A protein surface that combines an exposed strand edge with aromatic and charged side chains poses a layered chemical problem. A partner must satisfy backbone hydrogen bonds, cover nonpolar groups and accommodate the charges, all in one geometry. Here that surface belongs to a DUF4123 domain-containing protein from Pseudomonas, and the partner is an 81-residue minibinder. Every structure and binding effect described is predicted by computer, and none is measured at the bench.

The target sequence, possibly one domain of the protein: MSAYQHLDDLGLLRPANSPSAFVLVEASAERNLLARLEFHGVAHRSLWRLESLSGLEQHAPYLCQVERGSDFDDWLGEHYDRLALTWMFSRRPFPELWQHLRRFSKFEDQGRFFFLRLGHPDALHTYVASLSHAPEPLARLFAEGGIEALYFHGPHSGLSRRVQPLFEQQGDSAATFDGCLVWHEVTTKVDS

The starting binder: RDRLLSVTVVFLRLPRPDDDDDTIDLEALALDPGGRIYRFRLRVDKSSGRATVTPPGPSGPATLPVPFPPYFAPITVEFRR

The two are predicted to dock like this:
Amino acid sequence: MSAYQHLDDLGLLRPANSPSAFVLVEASAERNLLARLEFHGVAHRSLWRLESLSGLEQHAPYLCQVERGSDFDDWLGEHYDRLALTWMFSRRPFPELWQHLRRFSKFEDQGRFFFLRLGHPDALHTYVASLSHAPEPLARLFAEGGIEALYFHGPHSGLSRRVQPLFEQQGDSAATFDGCLVWHEVTTKVDS
Amino acid sequence: RDRLLSVTVVFLRLPRPDDDDDTIDLEALALDPGGRIYRFRLRVDKSSGRATVTPPGPSGPATLPVPFPPYFAPITVEFRR
Repeated sequence: MSAYQHLDDLGLLRPANSPSAFVLVEASAERNLLARLEFHGVAHRSLWRLESLSGLEQHAPYLCQVERGSDFDDWLGEHYDRLALTWMFSRRPFPELWQHLRRFSKFEDQGRFFFLRLGHPDALHTYVASLSHAPEPLARLFAEGGIEALYFHGPHSGLSRRVQPLFEQQGDSAATFDGCLVWHEVTTKVDS
Repeated sequence: RDRLLSVTVVFLRLPRPDDDDDTIDLEALALDPGGRIYRFRLRVDKSSGRATVTPPGPSGPATLPVPFPPYFAPITVEFRR
């Protein structure tokens, strides 16, 4: 089953005119992830400046574009249950999204610069949740609607949540509102 | 019994490279669910993948499990009070 098929089965794709799907992933999420990206010719680029990582380059977050029906789409689907990553849904081209996300790669705290773990779904989920009552930072993160939603997929932690900024009134009974954020728990249907 | 505080490491900073050590020193910022920032260091043993938190939390020193591969999973820091 391809990754796009997993997303469709989970109700994460629109029936028509769905936005493109991108992946935020740490390079260490799978043993040979970077080699796999190169082998399949996937549009991918690091969100951190790699020269400052001192041997931790494999933990850098990458933005990857996933083409429906590609070999990489199939490979992601085969690894779906083991591969921790965040799906990003957007109609913007890869270079614009990469440049946008780069603005959030560093965080200053008490005069020191830290790297945001954009590629780790549990870390990014916690960061986004921390902005629930900060509408302007949140709008900037979602590129004023240019990023339509995020889906956090953390198979090790059991994390499976979709989030979007509050654009619309109620649309789903499973949705949870938290300040300026709308959350949806995304679960595989279980016979009950 | 001690109360555990669970936080997720969201930001990382490397203080310096050092090829002589079999450990990696990281500065980390963790967030709790409310977005409160916790500041600490992680000393990670490269061979075992275990991490020690410094300074200790309010309850004292803690040792973190580091799942395979190291640093991939979120690091939940638990402090004893």

The binder's first strand pairs with the target's backbone at Phe115 and Arg117, while its second and third strands and its loops reach the surrounding surface. Each mutant is compared with the parent, the best design so far, and its substitutions are kept only if it becomes the new parent.

The first mutant carries Leu12→Met and Pro17→His. Leu12 pairs with the backbone of the target's Phe115 and rests against Arg117, while Pro17 touches the target's Ser54. The mutant ranks about level with the parent, which stays. Met12 keeps leucine's contacts and His17 only grazes Ser54, so apparently little of consequence changes.

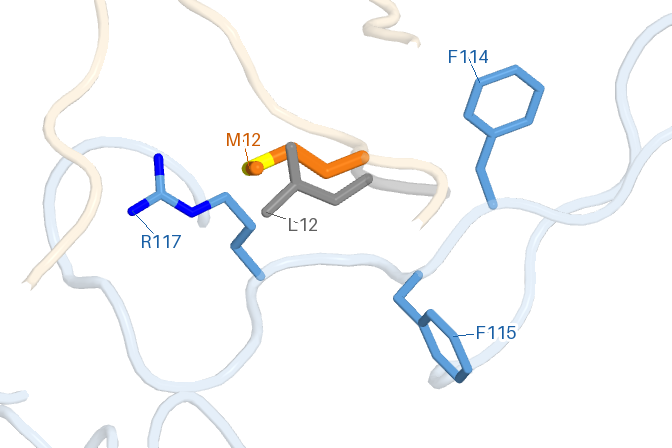
Leu12→Met beside the target's Phe114, Phe115 and Arg117, with the old side chain gray, the new one orange and target residues blue. Throughout, dashed lines are the polar contacts of just the one model drawn; only those that persist from model to model count as bonds in the text.

Next come Phe11→Leu, Ile37→Ser and Phe72→Pro. Phe11 sits among the target's Phe107, Phe114, Phe115, Leu116 and Tyr127. Ile37 also meets Phe107, and Phe72 lies against the target's Ser28, Ala29 and Ala84, with a backbone hydrogen bond to Arg117. Predicted affinity falls sharply, and no reliable bound structure emerges. All three substitutions remove nonpolar surface, a plausible cause, but their effects cannot be separated.

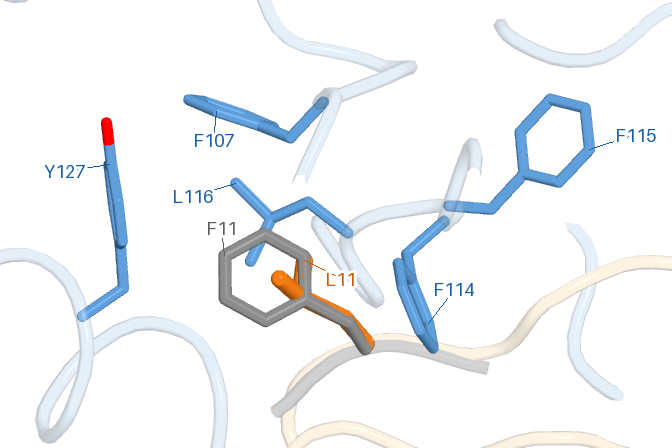
Phe11→Leu among the target's Phe107, Phe114, Phe115, Leu116 and Tyr127.

Leu12→Pro and Leu14→Lys alter the residue paired with the target's Phe115 and a loop residue touching the target's Leu56. The mutant is far inferior by the score, with no dependable placement on the target. Proline lacks a backbone NH and may disrupt strand pairing, while lysine brings charge to a nonpolar contact.

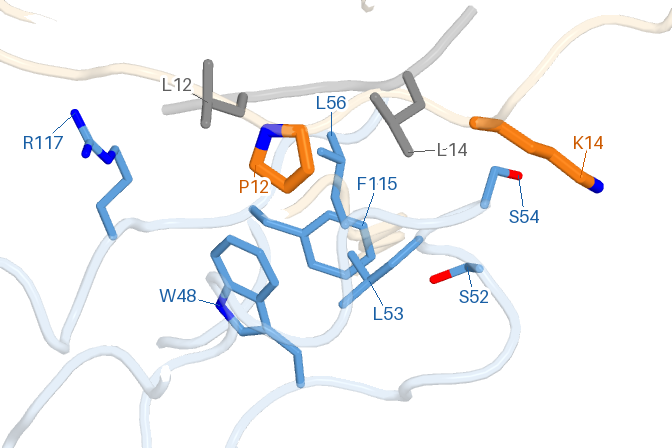
Leu12→Pro and Leu14→Lys laid onto the parent's pose, near the target's Trp48, Leu56, Phe115 and Arg117.

Another mutant combines Leu12→Val, in the paired strand, with Leu29→Gln and Pro74→Tyr. The binder's Leu29 covers the target's Phe107, Asp109 and Phe114, and Pro74 leans on the target's His120. This combination ranks far worse, and its binding geometry is uncertain. A polar amide beside two aromatic rings is a reasonable suspect, though either companion could contribute.

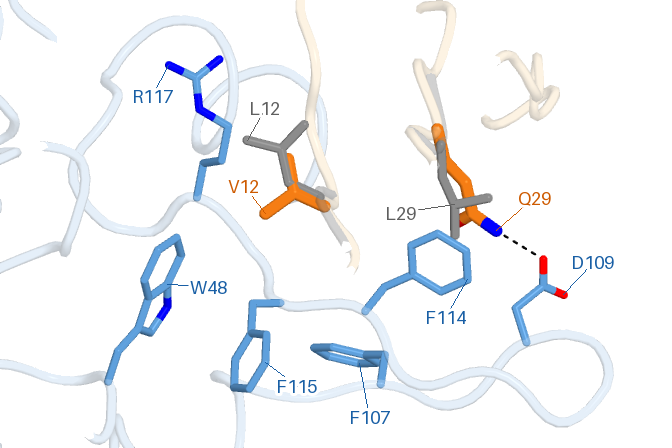
Leu12→Val and Leu29→Gln with the target's Trp48, Phe107, Asp109, Phe114, Phe115 and Arg117.

Pro17→Trp and Gly35→Phe replace a loop residue touching the target's Ser54 and a third-strand residue that just brushes Ser130. Predicted affinity rises, and this mutant becomes the parent. Trp17 spreads over the target's Gly55, Leu56 and His59, and Phe35 lies on a target helix at Thr126, Ala129 and Ser130. Elsewhere, the binder's Tyr71 gains packing and Pro74 gains a backbone hydrogen bond to the target's Arg117. The rings probably help by burying surface that the small residues left open, although neither is tested alone.

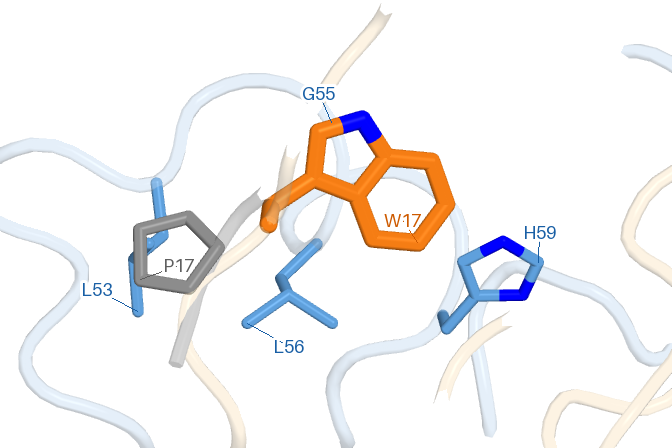
Pro17→Trp near the target's Leu53, Gly55, Leu56 and His59, with the old binder laid onto the new pose.

The new parent receives Arg13→Ala and Ala28→Ser. Arg13 lies along the target's Arg112 and Phe114, despite the like charge, and hydrogen-bonds to the backbone of Phe113. The binder's Ala28 hardly reaches Phe114. The mutant ranks far worse. The binder shifts, Ala13 retains only Phe114, and the binder's Ser28 remains marginal. Arginine's long side chain may provide packing that outweighs the repulsion.

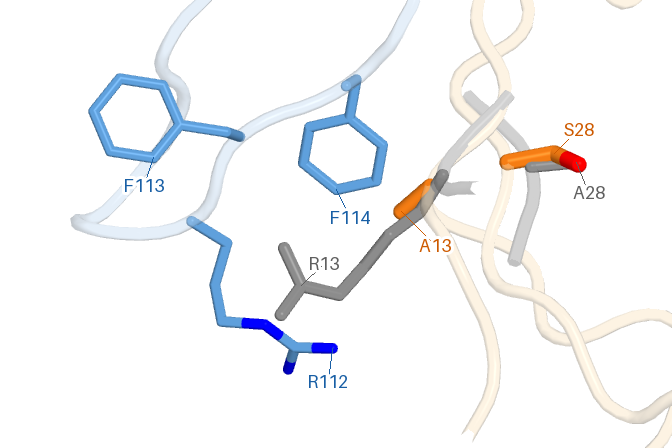
Arg13→Ala and Ala28→Ser beside the target's Arg112, Phe113 and Phe114.

Glu27→Lys, Phe72→Ala and Pro74→Arg arrive together. Glu27 forms a salt bridge with the target's Arg112 and touches Phe114. In this parent, Phe72 rests on the target's Trp48 and His59, and Pro74 bonds through its backbone to Arg117. Predicted affinity drops steeply. In a shifted pose, Lys27 faces the like-charged Arg112, and Ala72 trades ring packing for a backbone bond to Arg117. Arg74 finds a salt bridge with the target's Asp122, seemingly too little to compensate.

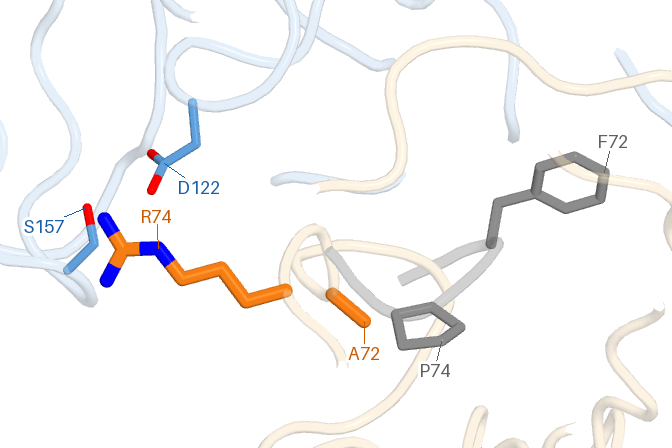
Phe72→Ala and Pro74→Arg with the target's Asp122 and Ser157, the old binder laid onto the new pose.

Trp17→His and Phe72→Asp change two loop aromatics, one covering the target's Gly55, Leu56 and His59, the other Trp48 and His59. By the score, the result is inferior. His17 holds no lasting contact, and Asp72 makes only a backbone hydrogen bond to the target's His120. Lost aromatic packing is the likely cost, and it fits histidine's earlier failure to outdo proline at position 17.

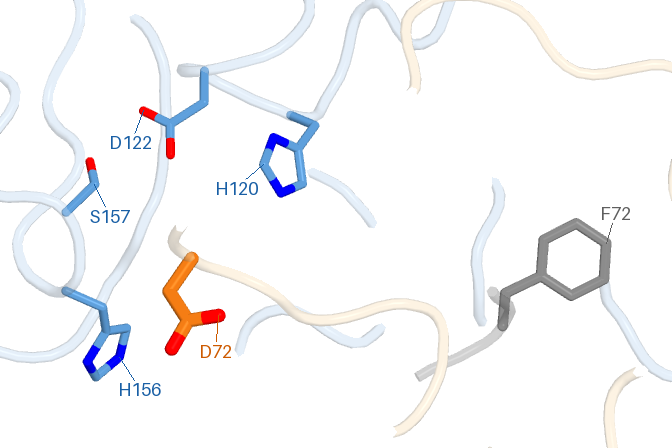
Phe72→Asp near the target's His120, Asp122, His156 and Ser157, with the old binder laid onto the new pose.

The following mutant has Trp17→Gln, Ala28→Leu and Leu31→Gly. Trp17 covers the patch around the target's Leu56, Ala28 skims the target's Phe114, and Leu31 packs against the target's Thr126. It ranks far below the parent and cannot be placed with confidence. Two packing side chains disappear at once, and glycine may also loosen the binder's second strand.

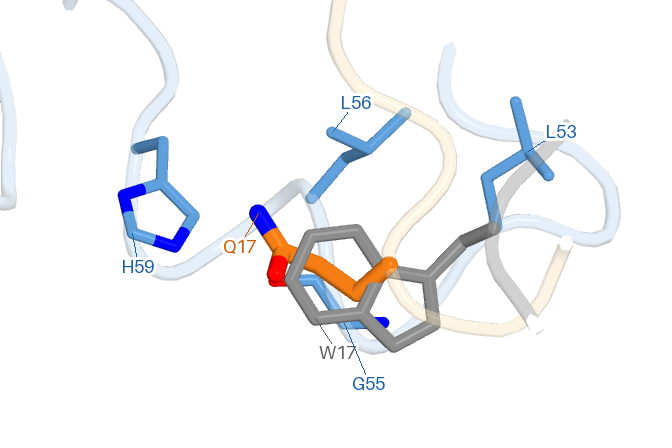
Trp17→Gln laid onto the parent's pose, beside the target's Leu53, Gly55, Leu56 and His59.

Now consider Val9→Ile, Tyr71→Asp and Ile75→Val. Val9 bonds through its backbone to the target's Arg117. Tyr71 touches the target's Ala29 and His120, and Ile75 touches His120, Asp122 and Ala123. Predicted affinity falls. Ile9 preserves its bond, but Asp71 exchanges packing for a backbone bond to the target's His59, and Val75 reaches only His120. Thinner coverage by the loop probably accounts for the decline.

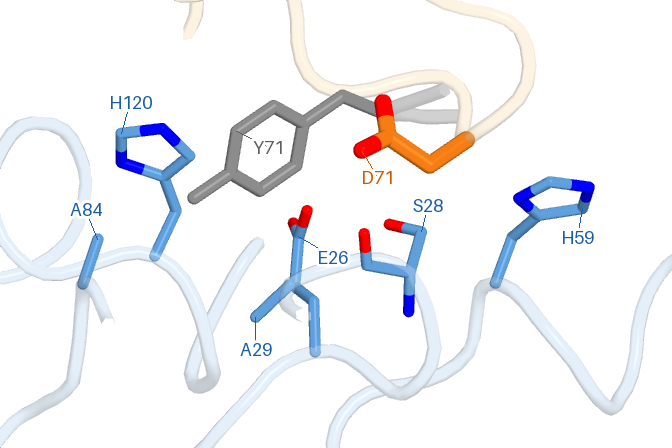
Tyr71→Asp with the target's Glu26, Ser28, Ala29, His59, Ala84 and His120.

Phe11→Val, Arg16→Gln and Ile75→Val involve the ring in the target's aromatic cluster, a loop residue with no persistent contact, and the side chain over the target's His120, Asp122 and Ala123. This mutant ranks worse. Gln16 stays clear and Val75 keeps isoleucine's partners this time, while Val11 remains in the cluster but misses the target's Tyr127. The binder's Phe35 also loses the target's Thr126. Valine may be too short to fill the space at position 11.

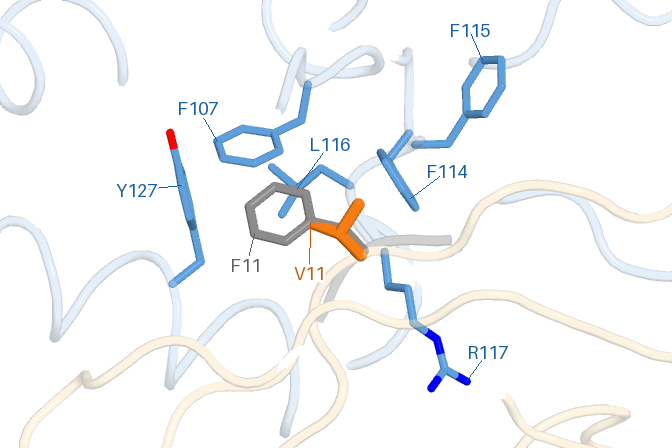
Phe11→Val among the target's Phe107, Phe114, Phe115, Leu116, Arg117 and Tyr127.

Val9→Lys and Arg13→Lys both lie in the first strand, where Val9 bonds to the target's Arg117 and Arg13 runs along Arg112 and Phe114. The mutant is much inferior by the score, and no trustworthy complex is predicted. Lysine keeps arginine's charge without its flat guanidinium group, which may matter, but the added charge at position 9 could equally be responsible.

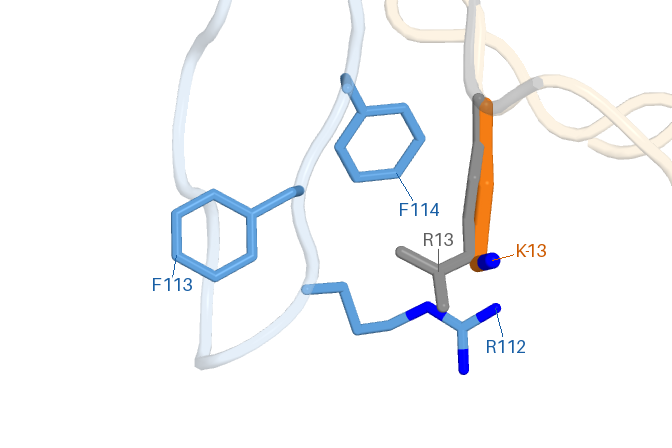
Arg13→Lys beside the target's Arg112, Phe113 and Phe114.

With Thr8→Leu and Ile75→Tyr, the residues replaced are one touching the target's Thr126 and one covering His120, Asp122 and Ala123. Predicted affinity declines. Leu8 extends to Asp122 and Ala123, while Tyr75 keeps only His120, which the binder's Tyr71 now loses. The two larger side chains may compete for the same stretch of helix.

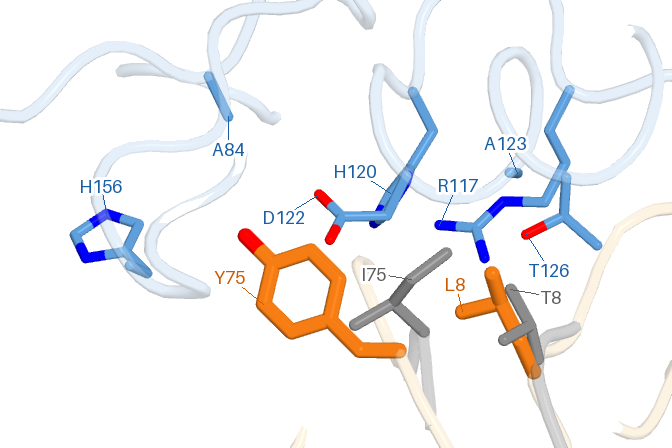
Thr8→Leu and Ile75→Tyr around the target's His120, Asp122, Ala123 and Thr126.

Val9→Ala, Leu31→Ile and Phe35→Trp come next. Val9 supplies a backbone bond to the target's Arg117, Leu31 and Phe35 both meet the target's Thr126, and Phe35 continues to Ala129 and Ser130. The ranking is far worse. Ala9 keeps its bond, but Ile31 only skims the helix, Trp35 loses Thr126, and the binder's Thr8 lets go of it too. This suggests that the fit around Thr126 depends on shape as well as hydrophobicity.

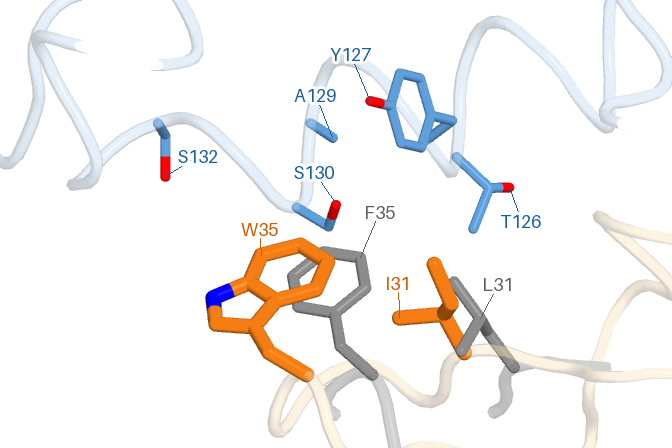
Leu31→Ile and Phe35→Trp against the target's Thr126, Tyr127, Ala129 and Ser130.

Another mutant brings Leu12→Ile, Leu14→Ile and Asp19→Arg. Leu12 pairs with the target's Phe115 and touches Arg117, Leu14 now lies on the target's Trp48 and Phe115, and Asp19 has no stable partner. It is superior by the score and becomes the parent. Ile12 keeps its contacts and adds Trp48, and Ile14 spans Trp48 and Leu56. Arg19 packs on the target's Ser54, whose backbone now accepts a hydrogen bond from the binder's Trp17. A closer fit over this region is the likely gain, though no single substitution can be credited. Arg13 loses its bond to the target's Phe113, so that bond appears dispensable.

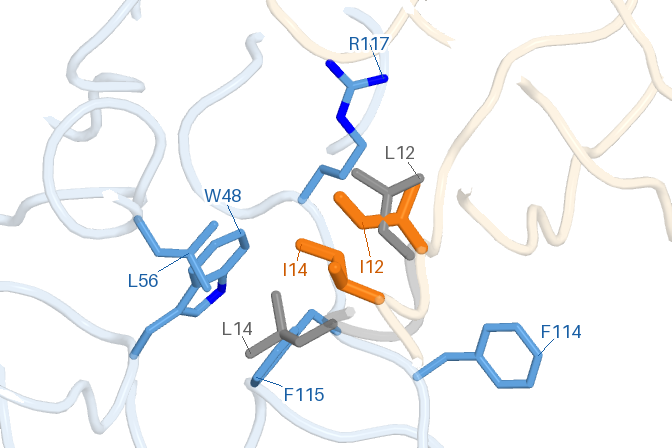
Leu12→Ile and Leu14→Ile with the target's Trp48, Leu56, Phe114, Phe115 and Arg117.

This parent receives Leu29→Val and Pro56→Val. The binder's Leu29 covers the target's Phe107, Asp109 and Phe114, whereas Pro56 makes no consistent contact. Predicted affinity falls. Val29 reaches only Phe114, Val56 remains unengaged, and the binder's Ala73 and Pro74 lose their bonds to the target's Arg117. Shorter reach at position 29 is a plausible cause, though removing the proline could act indirectly.

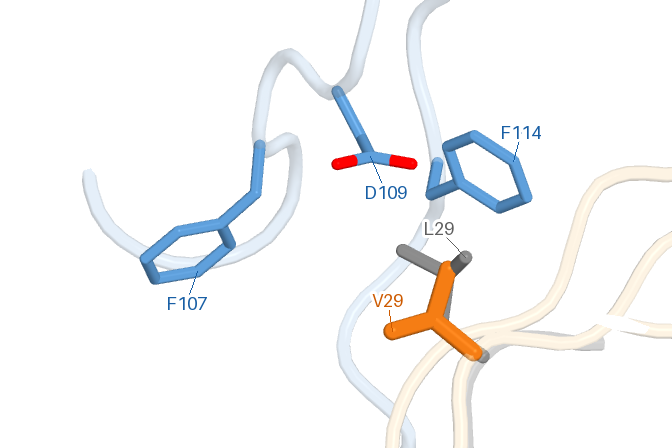
Leu29→Val beside the target's Phe107, Asp109 and Phe114.

Phe11→Ala, Tyr71→Thr and Phe72→Ser replace the ring in the target's aromatic cluster, a ring on the target's Ser28 and Ala29, and a ring on its His59. The mutant ranks worse. Ala11 scarcely touches its neighbours, while Thr71 and Ser72 make backbone bonds to the target's His120 instead of packing. Lost burial probably explains the direction, but the contacts do not explain why the penalty is no larger.

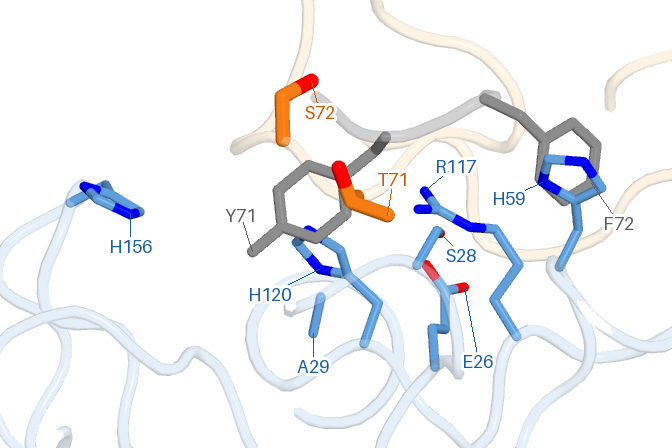
Tyr71→Thr and Phe72→Ser near the target's Ser28, Ala29, His59, Arg117 and His120.

Arg13→Gln, Ala28→Arg and Phe72→Leu change the side chain along the target's Arg112 and Phe114, a residue grazing Phe114, and the ring on the target's His59. Predicted affinity falls a long way, and no convincing pose results. Every mutant lacking Arg13 fares very poorly, which suggests arginine matters there, although each carries other substitutions.

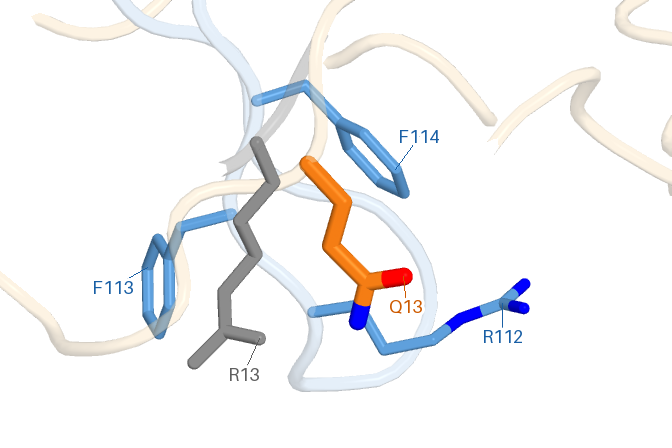
Arg13→Gln beside the target's Arg112, Phe113 and Phe114.

The best design overall is therefore the last parent, carrying Leu12→Ile, Leu14→Ile, Pro17→Trp, Asp19→Arg and Gly35→Phe. It ranks far better than the starting binder, and its interface is predicted with confidence.

Its sequence: RDRLLSVTVVFIRIPRWDRDDDTIDLEALALDPGFRIYRFRLRVDKSSGRATVTPPGPSGPATLPVPFPPYFAPITVEFRR

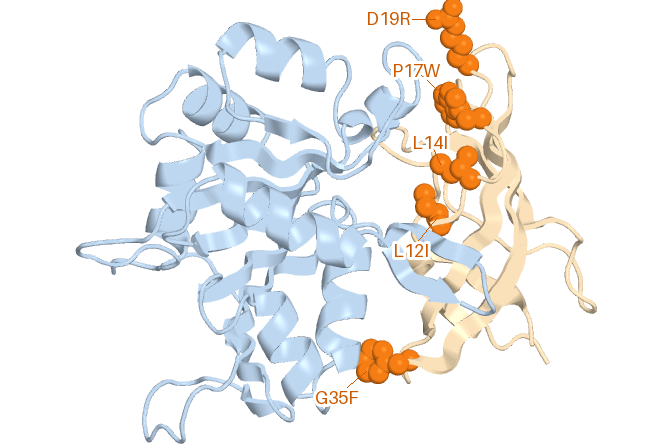
The whole final complex, with the target pale blue, the binder pale orange and side chains that differ from the start as orange spheres.

Because the substitutions come in groups, preferences at single positions remain inferences. The predictions favor a binder whose strand pairs with the target's Phe115 and Arg117 through positions 10 and 12, with phenylalanine at 11 filling the aromatic cluster and leucine at 29 covering Phe107 and Phe114. Beside this core, they favor isoleucines at 12 and 14 against the target's Trp48, tryptophan at 17 over Ser54 to His59, and arginine at 19 near Ser54. The target's helix around Thr126 suits leucine at 31 and phenylalanine at 35. In the binder's later loop, aromatics at 71 and 72 cover the target's Ser28, Ala29 and His59, and isoleucine at 75 covers His120, Asp122 and Ala123.

Among charged residues, the best design retains Arg13 along the target's Phe114, with Glu27 and Arg39 forming salt bridges to the target's Arg112 and Asp109. The predictions disfavor proline in the paired strand, reversed charge at 27, replacement of Arg13, and small or polar residues in place of the packing side chains. Extra bulk appears useful where it covers open target surface, but should be avoided where it sacrifices an existing fit.